# A helical minibinder against a B3/B4 tRNA-binding domain protein

The binder covers a strongly basic surface on a B3/B4 tRNA-binding domain-containing protein from Pseudomonadota. Arginines and lysines project from helices and an intervening loop, beside a patch of small alanine and glycine residues. All structures and binding outcomes described here are computational predictions, and none has been measured.

Target sequence: MRFLYSTYMQHTFPSRVTGVLELDGIRADVTVTAEVATLTARALQRLEAEAEGAFPEVRAWRRAYSTMGLKPTRYRCASEALLRRLRKGGSLPTLHPLIDLCNAASAASAIPVAVFDLHHMVGDLEVRQAKGNETYLAFSGETEVPDPDEVIFADEEGNAHARRWANRQSRISAVSAETSHALIVAEALHEGGSADVAKLMSELAGMIGNRFEVTTDMELLLSPDAIYVSKDAGESRHVG

Starting binder sequence: SRRQELIEELESIADDMEMFAKAMIRAAKNGGMSNSEKRAEIQDLLSFYQQAAKEFVEALEELIGVL

The binder presents two helices. Helix 1 runs past target R76, R84 and K88 to the stretch from A49 to A54. Helix 2 lies against target R59, R62 and R63 and reaches the loop at K71 and T73. Each design is made from, and compared with, the template, meaning the best design so far. The starting sequence is the first template, and all changes are in the binder.

## The arginines and the edges of the site

The E41K/A52P design is predicted to bind far worse. In the template, binder E41 forms a salt bridge with target R59, while binder A52, further along helix 2, only grazes target T73. The variant cannot be placed reliably on the target, so there are no new contacts to inspect. Lysine would put a positive charge beside the arginine, and proline removes a backbone hydrogen bond donor from the helix. Either could be responsible, and neither is kept.

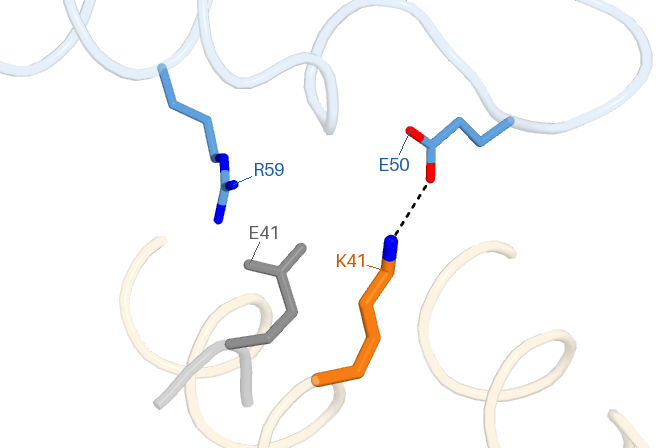
The E41K change near target E50 and R59, with the old side chain in gray, the new one in orange and target residues in blue. Here and below, any dashes link polar atoms that lie close in one sampled model; the description keeps to bonds found in a majority of the models.

S12E/D44Q also gives a far poorer predicted binder. On helix 1, S12 donates or accepts a hydrogen bond at target R76, whereas E12 forms salt bridges with R76 and R84. Nearby binder D16 gains contacts with both arginines and with target T73. On helix 2, D44 bridges target R59 and R63, but neutral Q44 only hydrogen-bonds to R59 and rests against it. Losing that charge pairing may outweigh the new bridges, or position 12 may be too tight for glutamate. The paired changes cannot separate these explanations, and the template stands.

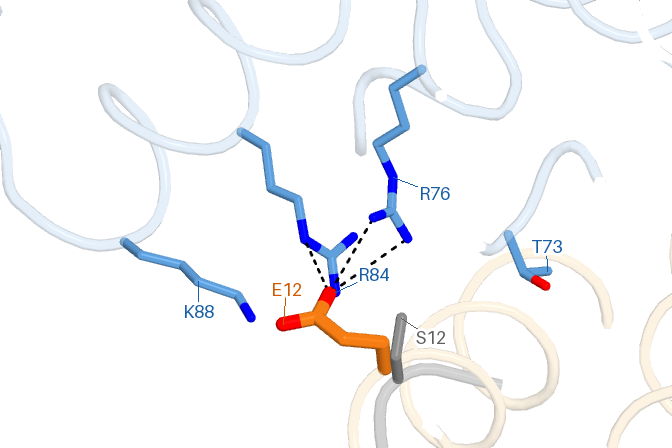
The S12E change with target T73, R76, R84 and K88.

Combining R26N/E41W is expected to reduce affinity greatly. Binder R26, on helix 1, hydrogen-bonds to the backbone of target A49 and lies against E50, while the shorter asparagine scarcely reaches A49. Binder W41 packs against target P56 and R59 but gives up the salt bridge. Added contacts from binder D16 to target R76 and binder M19 to target E52 apparently do not make up for the lost polar interactions. Both changes are dropped.

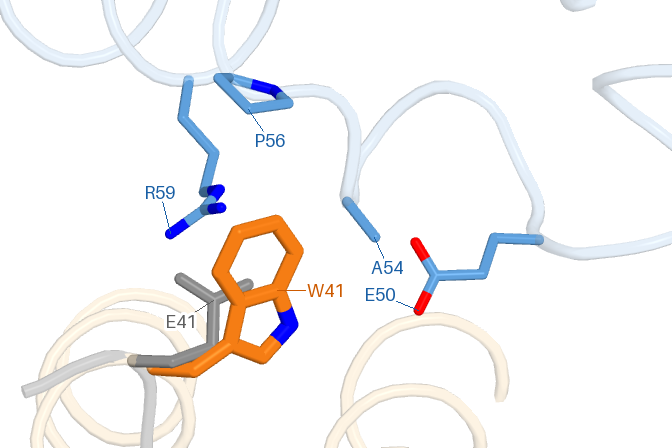
The E41W change with target E50, A54, P56 and R59.

## Helix 1 at the glycine and alanine patch

With D16W/A23F, the design is predicted to bind much worse and is set aside. Binder D16 normally forms a salt bridge with target R62, and binder A23 makes glancing contact with target A54. No dependable arrangement of the variant complex emerges. Two bulky rings may hold helix 1 off the surface, and the lost negative charge may add to the cost.

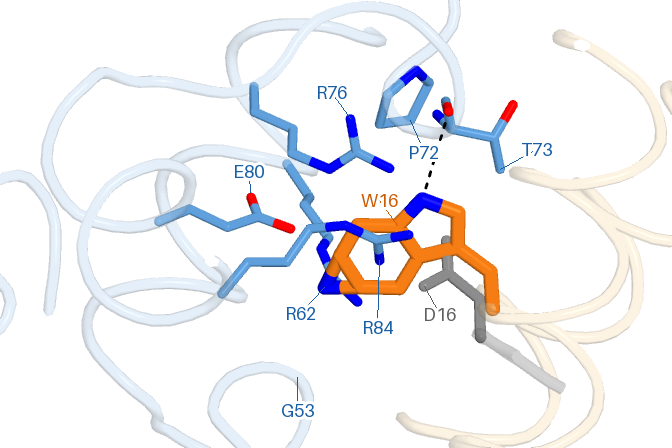
The D16W change among target residues including R62, T73, R76 and R84.

F20K alone makes a far poorer predicted binder. The template's F20 lies against target G53, where the absence of a side chain lets a ring approach the backbone. With lysine, the model finds no convincing binding position. A flexible, positive side chain is probably a poor substitute for the ring so close to target R62, and F20 stays.

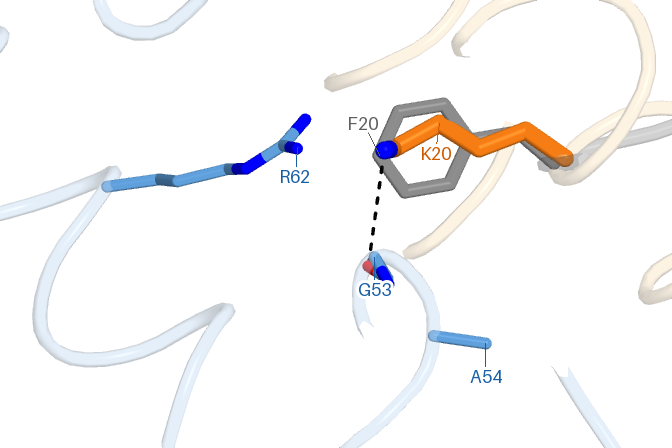
The F20K change with target G53, A54 and R62.

## Helix 2 along the basic face

E58Y leaves predicted binding about the same. Binder E58 forms a salt bridge with target K71, whereas the tyrosine finds no lasting partner. Binder E9 takes up a bridge with K71 instead, while binder D15 loses its bridges to target R84 and K88, and binder F20 loses contact with target G53. The substitute bridge may compensate, though the contacts do not fully explain the even result. The template keeps E58.

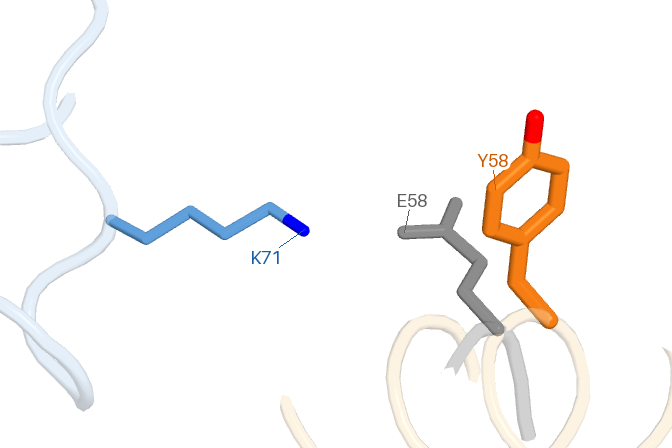
The E58Y change beside target K71.

A large drop in affinity is expected from F48D. Binder F48 sits in the middle of the interface against target R59, R62 and R63, and the aspartate variant has no reliable docked structure. An acid might seem suited to three arginines, but their long carbon chains and flat guanidinium groups also offer a good surface for an aromatic ring. That packing seems to matter more here than added charge, and F48 is retained.

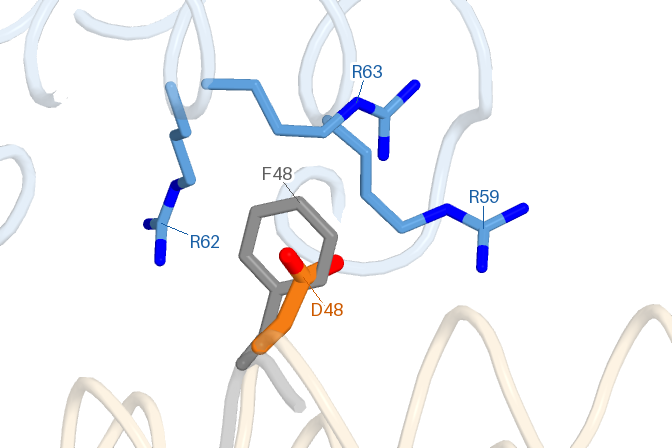
The F48D change with target R59, R62 and R63.

## The surface from target A49 to R62

R26E/L45I is predicted to bind worse. Binder E26 makes no persistent contact, losing the arginine's hydrogen bond to the target A49 backbone and its packing against E50. On helix 2, I45 contacts target R59 as leucine does. Position 26 is the likelier cause, since glutamate cannot donate to a backbone carbonyl and brings negative charge toward E50, but isoleucine may contribute. Neither change is carried forward.

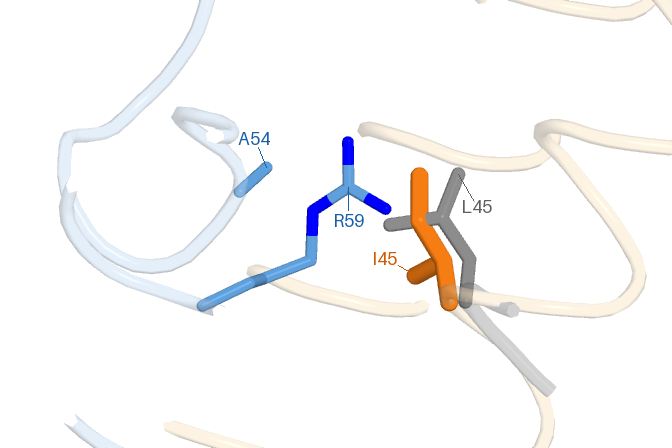
The L45I change with target A54 and R59.

The F20W design is a poorer predicted binder. Where phenylalanine lies against target G53, tryptophan hydrogen-bonds to the G53 backbone and packs against R62. These contacts look reasonable and do not explain the decline. The penalty is smaller than for lysine, which suggests that the site prefers an aromatic ring and fits the smaller one best. The template is unchanged.

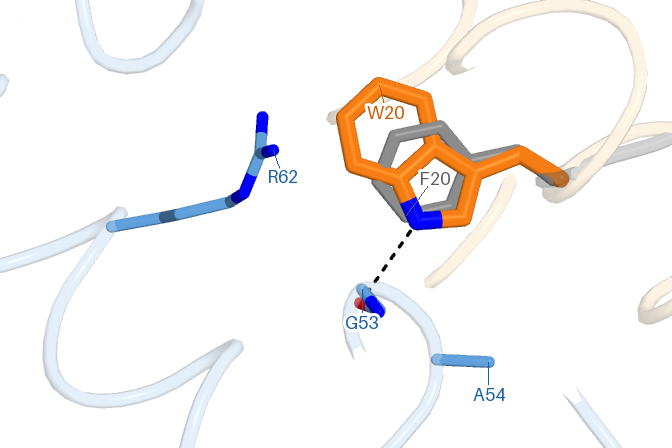
The F20W change with target G53, A54 and R62.

## The target loop from K71 to R76

E9Y is expected to enhance affinity. In the template, E9 on helix 1 has no consistent target contact. Tyrosine hydrogen-bonds to target T73 and packs against T73 and R74. A ring with a polar tip plausibly suits this loop, which offers both a hydroxyl partner and an arginine to lie along. The E9Y design becomes the template.

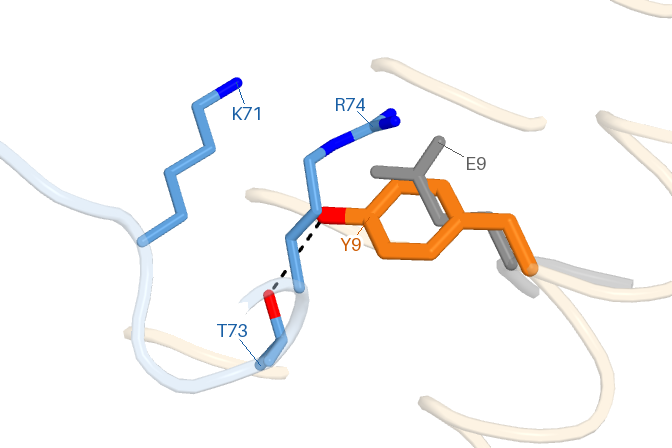
The E9Y change with target K71, T73 and R74.

Y9L/E55Y is predicted to bind about as well as the new template. Binder L9 still touches target R74 but loses the tyrosine's contacts with T73. On helix 2, Y55 keeps the packing that E55 makes against target K71 and T73, without the hydrogen bond to T73. Binder F20 also loses a contact it makes with target R62 in this template. A loss at one position may offset a gain at the other, or both changes may be neutral. The pair is not adopted.

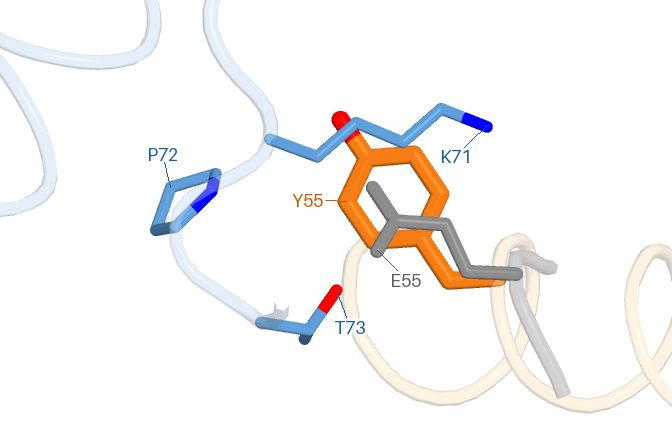
The E55Y change with target K71, P72 and T73.

D16Q/E55Y yields a better predicted binder. In the current template, binder D16 forms salt bridges with target R62, R76 and R84. Glutamine instead hydrogen-bonds to R62 and to the backbone of T73, and packs against T73. Binder Y55 again lies against target K71 and T73, while binder D15 loses its bridge to target R84. A closer fit around the loop, with binder Y9 still present, may be worth more than the lost salt bridges. Neither change is tested alone, so the credit belongs to the pair, and both enter the template.

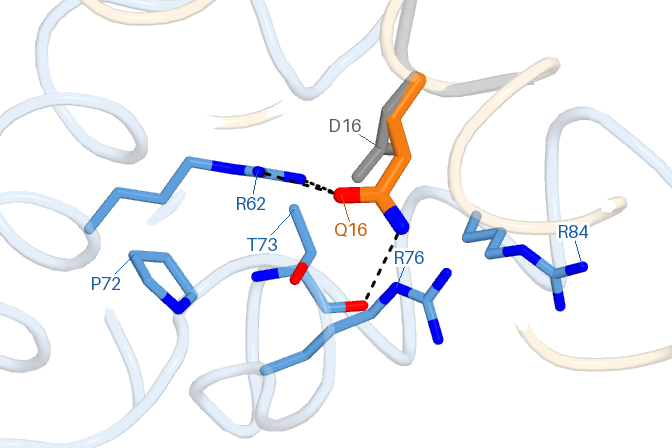
The D16Q change with target R62, P72, T73, R76 and R84.

## The middle of helix 1

The M19G design is predicted to bind better. Methionine rests against target A51 and G53, whereas glycine only brushes A51. Neighboring binder F20 gains packing against target A54, and binder D15 comes close to the like-charged target E52. Glycine usually destabilizes a helix, but removing the side chain may let this one settle closer to the target's small residues, enough to offset that cost and the charge repulsion. G19 joins the template.

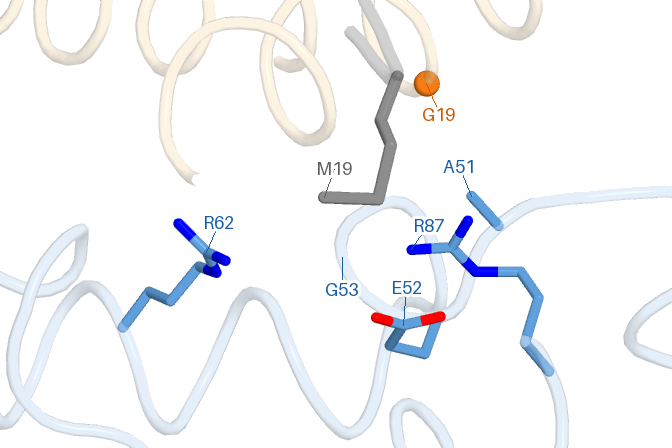
The M19G change with target A51, E52, G53, R62 and R87.

S12Y is expected to reduce affinity sharply. Like serine, tyrosine hydrogen-bonds to target R76, and it adds a bond to R62 and packing against T73, R76 and R84. However, binder Q16 loses its hold on target T73 and gains a bond to E52, while binder F20 loses contact with target R62. The large ring appears to disturb its neighbors. Together with the earlier glutamate design, this suggests that position 12 needs a small side chain, and serine stays.

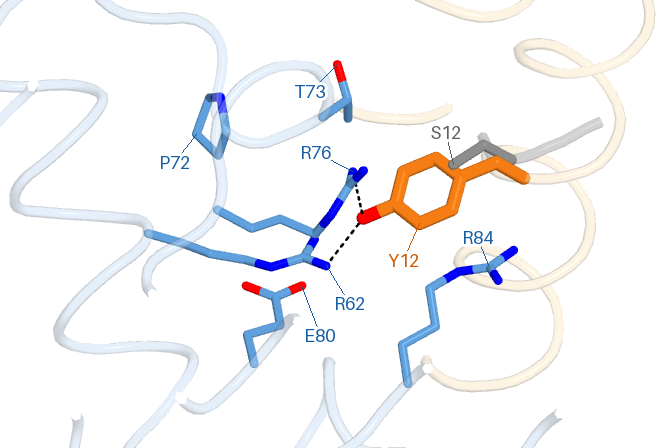
The S12Y change among target residues including R62, T73, R76 and R84.

## Helix 2 at the loop

Y55N produces a far poorer predicted binder and is not kept. Binder Y55 covers target K71 and T73, and with asparagine the complex can no longer be modelled with confidence. Glutamate and tyrosine both reach these residues, so asparagine may simply be too short. Its weak preference for helices could also contribute.

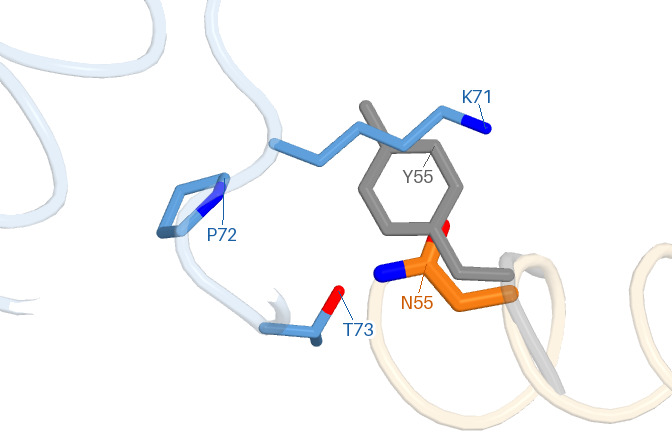
The Y55N change, laid onto the template's pose, with target K71, P72 and T73.

## The whole interface

The best design overall carries E9Y/D16Q/M19G/E55Y. It is predicted to bind far better than the starting sequence, and its interface is modelled with confidence.

Final binder sequence: SRRQELIEYLESIADQMEGFAKAMIRAAKNGGMSNSEKRAEIQDLLSFYQQAAKYFVEALEELIGVL

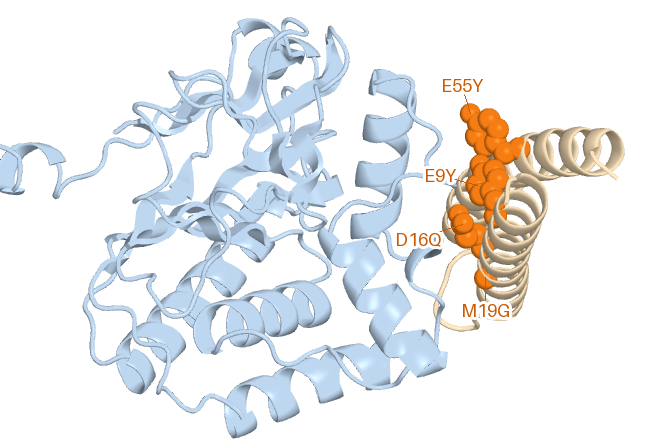
The final complex, with the target in pale blue, the binder in pale orange and side chains that differ from the start as orange spheres.

The predictions favor aromatic packing surrounded by selected polar contacts. At the center, they favor phenylalanine at binder position 48, against target R59, R62 and R63, and at position 20, against target G53, A54 and R62. Glycine at position 19 is preferred to methionine. The target loop around T73 is best served by binder Y9, Q16 and Y55, which combine reach, packing and hydrogen bonds, while the small binder S12 meets target R76.

Around this core, the favored design keeps acidic binder E41 and D44 facing target R59, with D44 also reaching R63, and binder R26 at the target A49 backbone. Support for these three comes only from paired changes. The salt bridge from binder E58 appears dispensable.

The predictions argue against charged replacements for either central phenylalanine, tryptophan at position 20, bulk at position 12 and a short side chain at position 55. Proline within helix 2 is also suspect. Although this surface is rich in positive charge, extra acids or extra contacts do not by themselves improve predicted binding.